# Stepwise substitutions in a nanobody against ENPP4

The target is human ENPP4: LPPKLLLVSFDGFRADYLKNYEFPHLQNFIKEGVLVEHVKNVFITKTFPNHYSIVTGLYEESHGIVANSMYDAVTKKHFSDSNDKDPFWWNEAVPIWVTNQLQENRSSAAAMWPGTDVPIHDTISSYFMNYNSSVSFEERLNNITMWLNNSNPPVTFATLYWEEPDASGHKYGPEDKENMSRVLKKIDDLIGDLVQRLKMLGLWENLNVIITSDHGMTQCSQDRLINLDSCIDHSYYTLIDLSPVAAILPKINRTEVYNKLKNCSPHMNVYLKEDIPNRFYYQHNDRIQPIILVADEGWTIVLNESSQKLGDHGYDNSLPSMHPFLAAHGPAFHKGYKHSTINIVDIYPMMCHILGLKPHPNNGTFGHTKCLLVDQWCI

The starting nanobody, numbered sequentially along its chain, is: EVQLVESGGGVVQPGRSLRLSCAASGQVFSRWAMHWVRQAPGKGLEWIGSIWTDDATYYNPSLKSLVTISRDDSTNTLYLQMNSLRAEDTAIYYCAAHVWKEAFTVSFQYWGKGTLVTVSS

Structure prediction before any mutation:
């Protein structure tokens, strides 16, 4: 039988939540599988870019989903609201579900994973749900398990996406222990339901399951605002994205705009595109704007207004608060093994290995994850 | 403070044209893309189109041939021209600014109160 893999993301699940809150169901999952305590994600540490990096193994500059809000300078298109389903945005890479289902006698299924309701390279997941945040986890899980159990050709790769704890992290902030404890307990119950459902349907013993996330969350405050309007008249630029990484398209000479911004706040770095640190791998794409502003952790870039989120992400990917975790269980994985760190782009070549797929050129390193796998020599 | 006020709605016969206006206060047009959104009775919100600070316009593909968005910076007024109106174009029409896209979530920080357009014979 072909190997099967279910990839699950709980959006905004900060790695240290595992140490700071109780997860009896997730801990049982880890006890019988593997844990990677920190996953170093890609900059910027936002949802769409990091989910696409997981399934392509590419840095954002290479897969073209460089932020949740984008402008493509070549075509003059804006990535916003309902046009995020335009294949144009997603076609700079080939995600693993496309490669998988182009194999003879294989299908892919998706419950809400970013990009799976888009026909990428004229190929859409064999079974999918159009994104709708009102659809419960139970219904997403029912569809995924039905497709895994009853499809011809068989579903060998499936994805499942859930919006928490990201939504609550933005609303309450990660330091709100009362609300975050309640939210994280609900997520652990959902993981318990997932495992129980897979066992009841006879899928558990032969299905590989990865539970991971795209990024963490940091606390914001009314005391940590950077007022962009105090530094520059907004008529001098077009704002593509605001916080914590602002994307600035100058309307006048770029150097003049840069000079107005460079001393705006000691809590913000201002980069010309060519000066973005090489360690970000965030330079070589026309969707990356000529000037970006990168706020320090916990600082919020605002216009001349007082509102702001209580928690946010998108900051420097070296920050532990931006890192998610990865846990996995199944026939491909060791039992009871803990690993300290991998790069988020390493997940793709590992998944390709598990599924017997030839990976497209990518930025991941298979050697970083081989210790998780029973069929690899880890010395 | 940012305020957006729509006007120009009313009862109109099928096949006719109508131009809606949105008067903006503050410095909205130099800061934000402006959008038109509608909500038909019993339906969800439907994005019509946008005009960005560089005057680039984008339209819902299903409405592209029927609508035109423009603005007049000297009066801080956003316009929606609608042609060949049909009964299904009956809706409350809103102007909005400052789109936030957080993954799947799209919201507008500033909304007008809306103007009702009724297309009936």
């Amino acid at each position: 039988l072909p190997p099967k893999l279910l990839l699950v993301s709980f959006d905004g699940f900060r790695a240290d939540y595992l140490k700071n809150y109780e997860f009896p169901h997730l801990q049982n999952f880890i006890k019988e599988g593997v844990l990677v305590e920190h996953v170093k994600n890609v900059f910027i540490t936002k949802t769409f870019p990091n989910h696409y990096s997981i399934v392509t193994g590419l840095y954002e500059e290479s897969h073209g989903i460089v932020a949740n809000s984008m402008y493509d300078a070549v075509t003059k298109k804006h990535f916003s609201d309902s046009n995020d389903k335009d294949p144009f945005w997603w076609n700079e890479a080939v995600p693993i579900w496309v490669t998988n289902q182009l194999q003879e006698n294989r299908s892919s299924a998706a419950a809400m994973w970013p990009g799976t309701d888009v026909p990428i390279h004229d190929t859409i997941s064999s079974y999918f749900m159009n994104y709708n945040s009102s659809v419960s986890f139970e219904e997403r899980l029912n569809n995924i398990t039905m497709w895994l159990n009853n499809s011809n050709p068989p579903v060998t790769f499936a994805t499942l996406y859930w919006e928490e704890p990201d939504a609550s992290g933005h609303k309450y902030g990660p330091e709100d222990k009362e609300n975050m404890s309640r939210v994280l307990k609900k997520i652990d119950d959902l993981i318990g339901d997932l495992v129980q459902r897979l066992k009841m349907l006879g899928l558990w013993e032969n299905l590989n399951v990865i539970i991971t996330s795209d990024h963490g969350m940091t606390q914001c405050s009314q005391d940590r605002l950077i007022n962009l309007d105090s530094c520059i008249d907004h008529s001098y630029y077009t704002l593509i994205d605001l916080s914590p990484v602002a994307a600035i398209l100058p309307k006048i000479n770029r150097t003049e705009v840069y000079n107005k911004l460079k001393n705006c706040s000691p809590h913000m770095n201002v980069y010309l595109k060519e000066d973005i640190p090489n360690r970000f791998y965030y330079q070589h794409n026309d969707r990356i704007q000529p000037i970006i502003l990168v706020a320090d952790e916990g600082w919020t870039i605002v216009l001349n207004e007082s509102s702001q989120k209580l928690g946010d992400h998108g900051y420097d990917n070296s920050l532990p608060s931006m890192h998610p975790f990865l846990a996995a269980h199944g026939p491909a994985f060791h039992k009871g093994y803990k690993h300290s760190t991998i790069n988020i782009v390493d997940i793709y070549p590992m998944m390709c290995h598990i599924l017997g797929l030839k990976p497209h050129p990518n930025n991941g390193t298979f050697g970083h994850t081989k210790c998780l796998l029973v069929d690899q020599w880890c010395i | 403070e940012v305020q957006l006020v729509e006007s120009g709605g009313g009862v109109v016969q099928p096949g006719r044209s109508l131009r809606l206006s949105c008067a903006a206060s503050g410095q909205v047009f130099s800061r934000w893309a402006m959008h038109w959104v509608r909500q038909a009775p019993g339906k969800g919100l439907e994005w019509i189109g946008s005009i960005w600070t560089d005057d680039a316009t984008y339209y819902n593909p299903s409405l592209k041939s029927l609508v035109t968005i423009s603005r007049d910076d000297s009066t801080n007024t956003l316009y929606l021209q609608m042609n060949s109106l049909r009964a299904e174009d009956t809706a409350i029409y809103y102007c909005a600014a400052h789109v936030w896209k957080e993954a799947f979530t799209v919201s507008f920080q500033y909304w007008g109160k809306g103007t009702l357009v009724t297309v009936s014979s």

Every structure and every effect on binding described here comes from computation, not experiment.

## Step 1: leucine in place of Phe104

Phe104, in the binder's CDR3 loop, packs against the target's Phe48, Pro114, Tyr131 and Tyr161. Leucine here leaves the predicted stability of the complex about unchanged.

It touches the same residues, suggesting that this hydrophobic patch does not require an aromatic partner. The starting nanobody remains the working design.

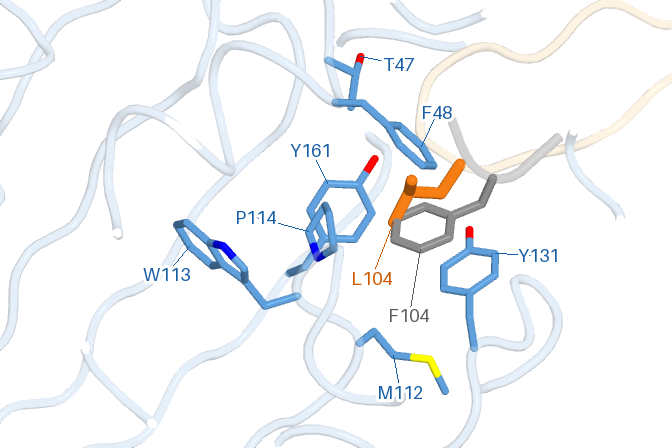
Leucine (orange) in place of Phe104 (gray), with target residues in blue, including Phe48, Pro114, Tyr131 and Tyr161. Only one of the repeated predictions is pictured each time, with dashes for its possible hydrogen bonds; only those that persist from model to model count as bonds in the text.

## Step 2: threonine in place of Val28

Val28, in CDR1, makes no lasting contact with the target. Introduced into this binder, threonine is a predicted improvement for binding, and it is kept.

Threonine finds no steady partner either. In CDR3, Lys101 gains contact with the target's Ser69, while Glu102 loses its bonds to the target's Lys46 and His313 but escapes the like charge of Asp166. These indirect changes do not clearly explain the gain.

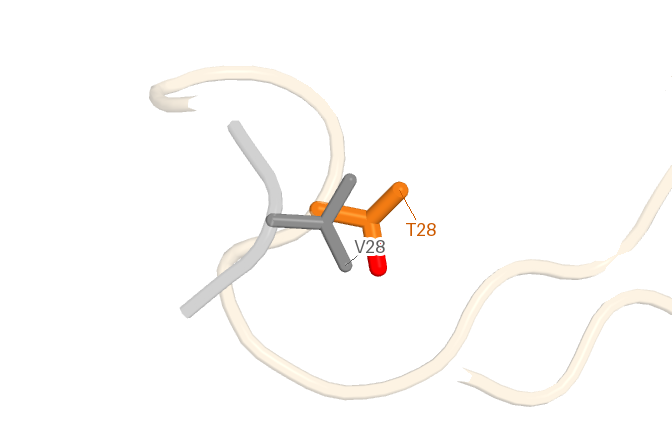
Threonine in place of Val28, with no target residue near enough to draw.

## Step 3: asparagine in place of Asp54

Asp54, in CDR2, rests against the target's His78 and hydrogen-bonds to it. The asparagine variant is predicted to engage the target far less strongly than the working design.

No reliable bound arrangement emerges. Asparagine is similar in size but neutral, so the carboxylate probably matters beside the histidine. Asp54 stays.

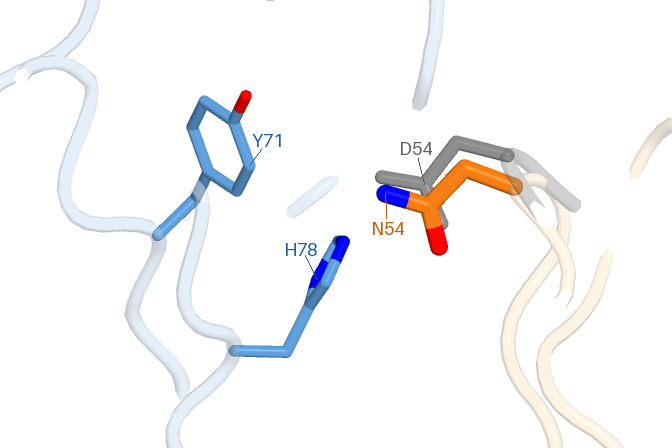
Asparagine in place of Asp54, with the target's Tyr71 and His78.

## Step 4: leucine in place of Asp54

Now consider leucine at the same position, where aspartate bonds to the target's His78. It hurts predicted binding badly and is dropped.

Again the binder cannot be placed with confidence. Leucine's side chain offers neither charge nor hydrogen bonding, which supports the idea that this spot favors an acid.

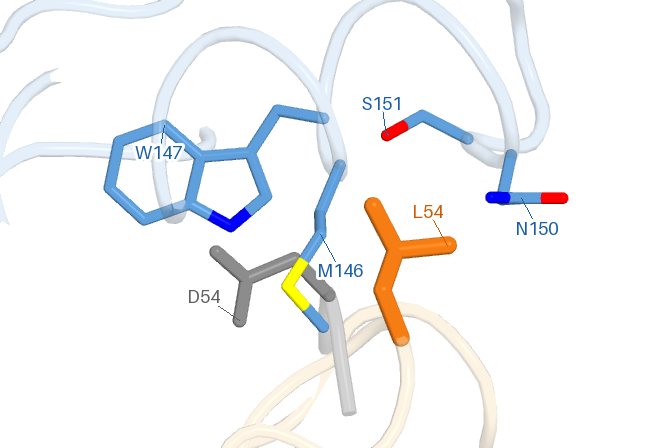
Leucine in place of Asp54, with the old binder laid onto the new pose near the target's Met146, Trp147, Asn150 and Ser151.

## Step 5: glutamine in place of Lys101, tyrosine in place of Glu102

In CDR3, Lys101 lies along the target's Asn68, Ser69, Phe79 and Ser80, with a backbone hydrogen bond to Ser69 and a salt bridge to Asp84. Its neighbor Glu102 pairs with the target's Lys309. This variant's predicted affinity sinks below that of the working design.

The binder shifts: its Gln101 hydrogen-bonds to the target's Ser80 and Asp81, and its Tyr102 leans on the target's His170 and Lys309. These contacts may not repay the lost salt bridges, though neither substitution can be blamed alone. Both are set aside.

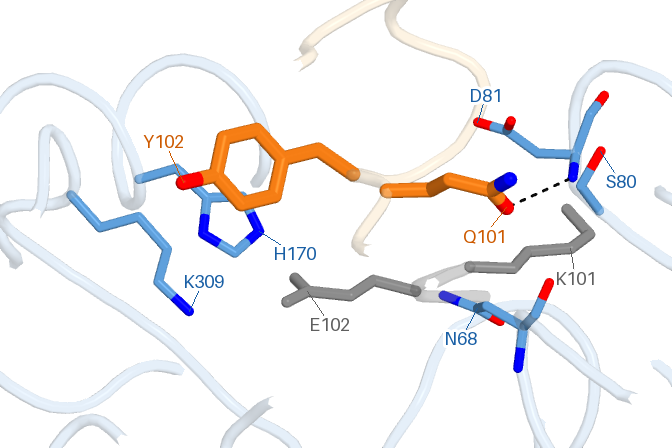
Glutamine and tyrosine in place of Lys101 and Glu102, with the old binder overlaid on the new pose beside the target's Asn68, Ser80, Asp81, His170 and Lys309.

## Step 6: lysine in place of Trp52

Trp52, in CDR2, lies against the target's His78 and Ser80. Lysine here greatly destabilizes the modelled complex.

The resulting pose is too uncertain to interpret. A thin, flexible, charged chain is probably a poor substitute for the broad indole ring, and Trp52 stays.

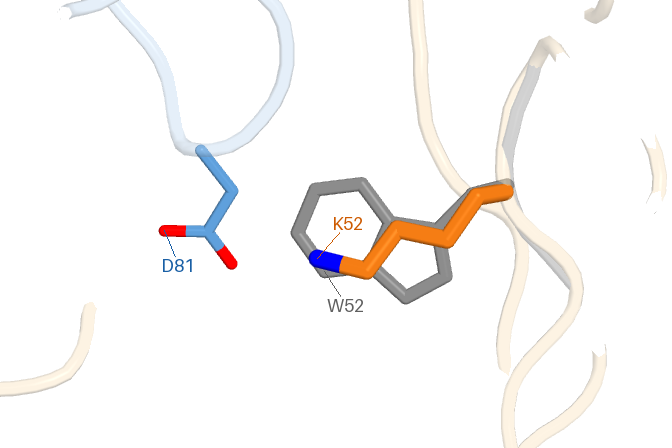
Lysine in place of Trp52, with the old binder overlaid on the new pose near the target's Asp81.

## Step 7: glycine in place of Lys101, serine in place of Val106

In CDR3, Lys101 still pairs with the target's Asp84, and Val106 touches the target's Asp81. Introduced together, glycine and serine are a large improvement for predicted binding, and both join the working design.

The Gly101 backbone hydrogen-bonds to the target's Lys46, Asn68 and Asp241. Ser106 has no steady partner, but the backbones of the binder's Phe104 and Thr105 now bond to the target's Asp81. Smaller side chains may let the loop's main chain settle against this polar surface, although the credit belongs to the pair.

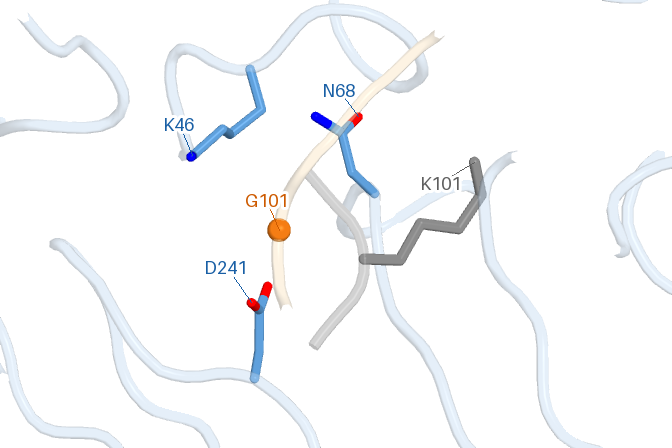
Glycine in place of Lys101, with the old binder overlaid on the new pose among the target's Lys46, Asn68 and Asp241.

## Step 8: threonine in place of Trp52, asparagine in place of Gln109

Trp52 covers the target's His78 and Ser80, while Gln109, in CDR3, only grazes the target's Glu305 and Ser306. The variant is expected to engage the target far less strongly than the working design, and is dropped.

It yields no dependable pose. Given the result with lysine, losing the tryptophan ring is the likelier cause.

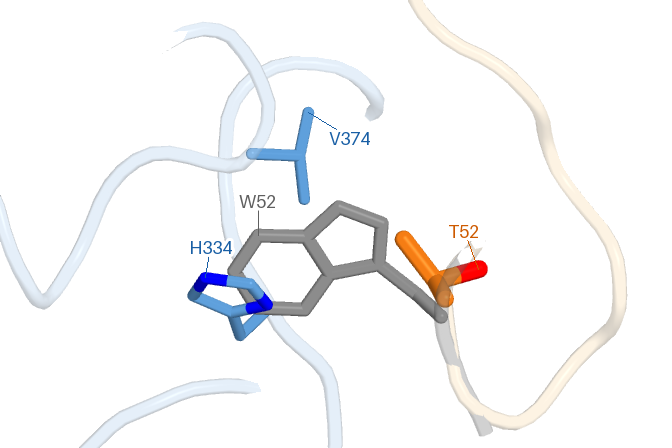
Threonine in place of Trp52, with the old binder overlaid on the new pose near the target's His334 and Val374.

## Step 9: tyrosine in place of Gln27, phenylalanine in place of Tyr58

Turn to Gln27 in CDR1, which brushes the target's His234, and Tyr58 in CDR2, which touches the target's His78 and Asn83 and hydrogen-bonds to the His78 backbone. Substituting both severely hurts predicted binding, so neither change is kept.

The binder finds no convincing placement. Phenylalanine lacks tyrosine's hydrogen-bonding hydroxyl, a plausible cause, but the added bulk at position 27 could also contribute.

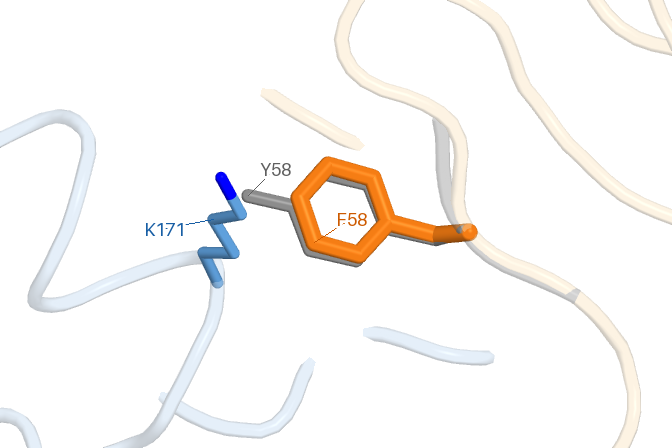
Phenylalanine in place of Tyr58, with the old binder overlaid on the new pose near the target's Lys171.

## Step 10: phenylalanine in place of Gln27, histidine in place of Thr53

Gln27 scarcely reaches the target's His234, and Thr53, in CDR2, has no regular partner. This variant's predicted affinity rises above that of the working design, and both substitutions carry forward.

Phe27 meets the target's Glu305, and His53 the target's Thr238. Glu305 also gains a salt bridge with the binder's Arg31 and a hydrogen bond with the binder's Thr28 backbone. Together, the rings probably add contact at underused positions. Since position 27 accepts a ring, suspicion in step 9 leans toward the loss of Tyr58.

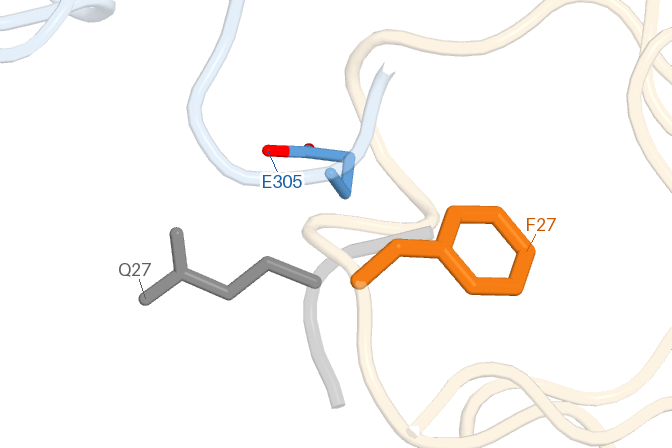
Phenylalanine in place of Gln27, with the old binder overlaid on the new pose beside the target's Glu305.

## Step 11: histidine in place of Trp32

Trp32, in CDR1, presses against the target's Glu305 and hydrogen-bonds to it. Histidine leaves the modelled complex about as stable as before, and is not adopted.

The smaller ring keeps the packing but loses the hydrogen bond. Gains elsewhere, including a bond from the binder's Trp100 to the backbone of the target's Leu239, may compensate.

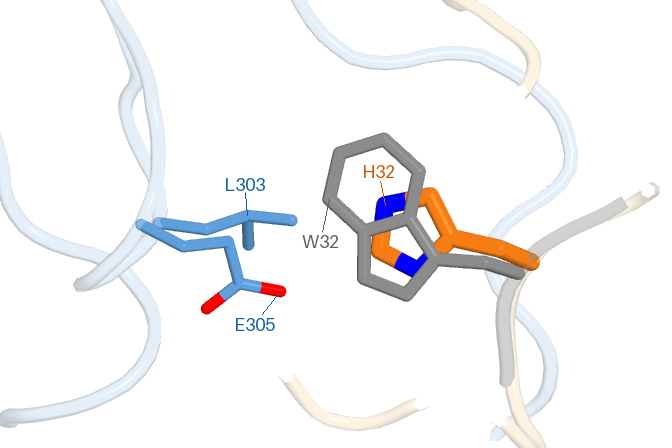
Histidine in place of Trp32, with the target's Leu303 and Glu305.

## Step 12: phenylalanine in place of Trp32, asparagine in place of Gln109

Trp32 still bonds to the target's Glu305, and Gln109 at this stage hydrogen-bonds to the target's Ser307. In this binder, the paired substitution is neutral for predicted binding, so the working design stands.

Phe32 stays against the target's Glu305 without bonding to it, and Asn109 preserves the bond to the target's Ser307. Position 32 seems to accept various rings, and the tolerated asparagine further implicates the loss of Trp52 in step 8.

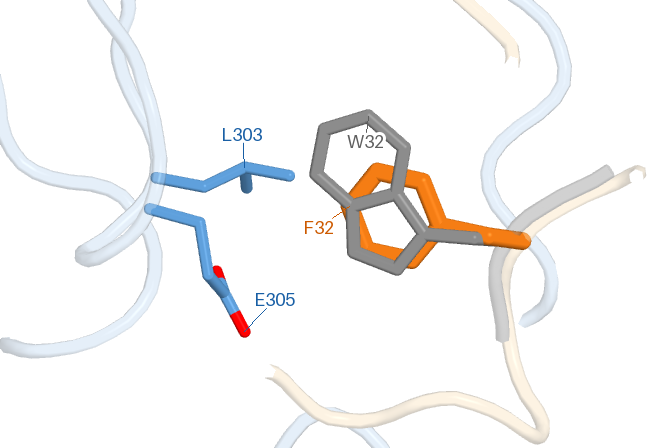
Phenylalanine in place of Trp32, with the target's Leu303 and Glu305.

## Step 13: tyrosine in place of Trp32, arginine in place of Phe104

Trp32 holds the target's Glu305, while Phe104 occupies the hydrophobic patch from step 1 and bonds through its backbone to the target's Asp81. The variant is computed to engage the target more strongly than the working design, and replaces it.

Tyr32 retains both packing and hydrogen bonding with the target's Glu305. Arg104 lies against the target's Phe48, Tyr131 and Tyr161, adding a backbone hydrogen bond to Tyr131 and salt bridges to Asp81 and Asp84. Its long chain and charged tip plausibly suit an aromatic patch bordered by acids, but tyrosine may share the credit.

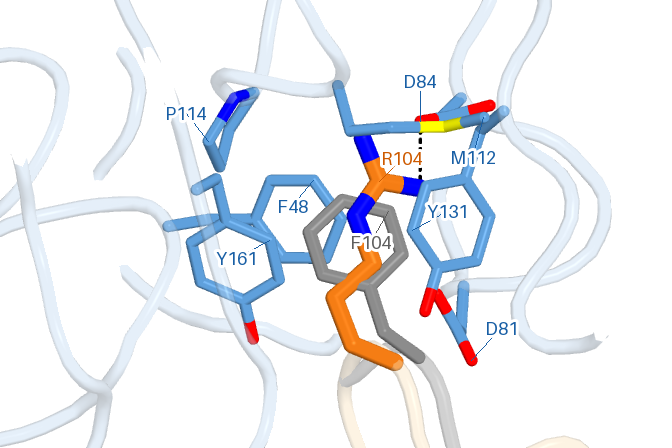
Arginine in place of Phe104, with target residues including Phe48, Asp81, Asp84, Tyr131 and Tyr161.

## Step 14: isoleucine in place of Arg104

Consider isoleucine where Arg104 spans those aromatic and acidic target residues. It hurts predicted binding, so arginine stays.

Ile104 instead contacts the target's Glu163, Asp166 and Ala167, giving up the aromatic patch and the salt bridges. Leucine kept that patch in an earlier background, so isoleucine's branching near the backbone may matter alongside the lost charge.

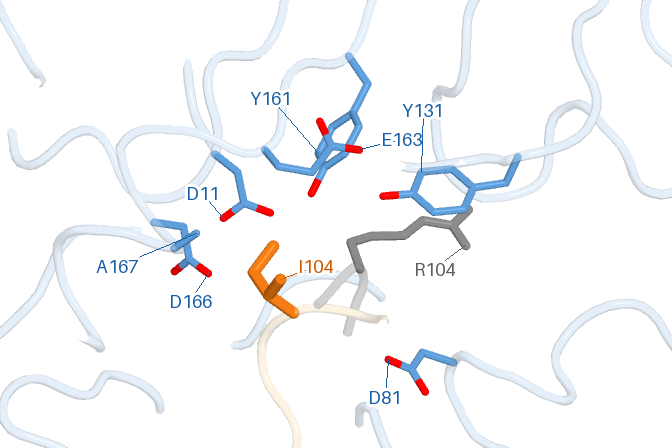
Isoleucine in place of Arg104, with target residues including Asp81, Tyr131, Tyr161, Glu163, Asp166 and Ala167.

## The resulting design

The best design in the series comes from step 13 and is predicted to bind far better than the start. It carries Phe27, Thr28, Tyr32, His53, Gly101, Arg104 and Ser106.

Its sequence is: EVQLVESGGGVVQPGRSLRLSCAASGFTFSRYAMHWVRQAPGKGLEWIGSIWHDDATYYNPSLKSLVTISRDDSTNTLYLQMNSLRAEDTAIYYCAAHVWGEARTSSFQYWGKGTLVTVSS

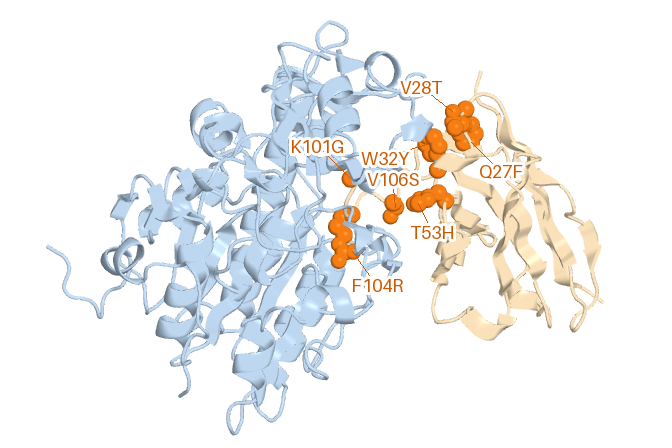
The whole final complex, with the target pale blue, the binder pale orange and the side chains that differ from the start as orange spheres.

## What ENPP4 wants from a binder

In CDR3, the predictions favor the small pair Gly101 and Ser106, with the glycine backbone bonded to the target's Asn68 and Asp241. At position 104 they favor a side chain that reaches the target's Phe48, Tyr131 and Tyr161, with arginine also engaging the nearby aspartates. The binder's Trp100, never varied, covers the target's Leu239 to Leu242, and its Glu102 pairs with the target's Lys309.

In CDR2, they favor Trp52, Asp54 and Tyr58 around the target's His78, supplying a broad ring, an acid and a hydroxyl, with the binder's His53 against the target's Thr238. In CDR1, they favor threonine at 28, plus Arg31 and rings at 27 and 32 around the target's Glu305. The choice of ring at 32 appears flexible.

Above all, the predictions argue against disturbing the binder residues around the target's His78, since every variant that does so fares far worse. Isoleucine at 104, and glutamine at 101 combined with tyrosine at 102, are also disfavored.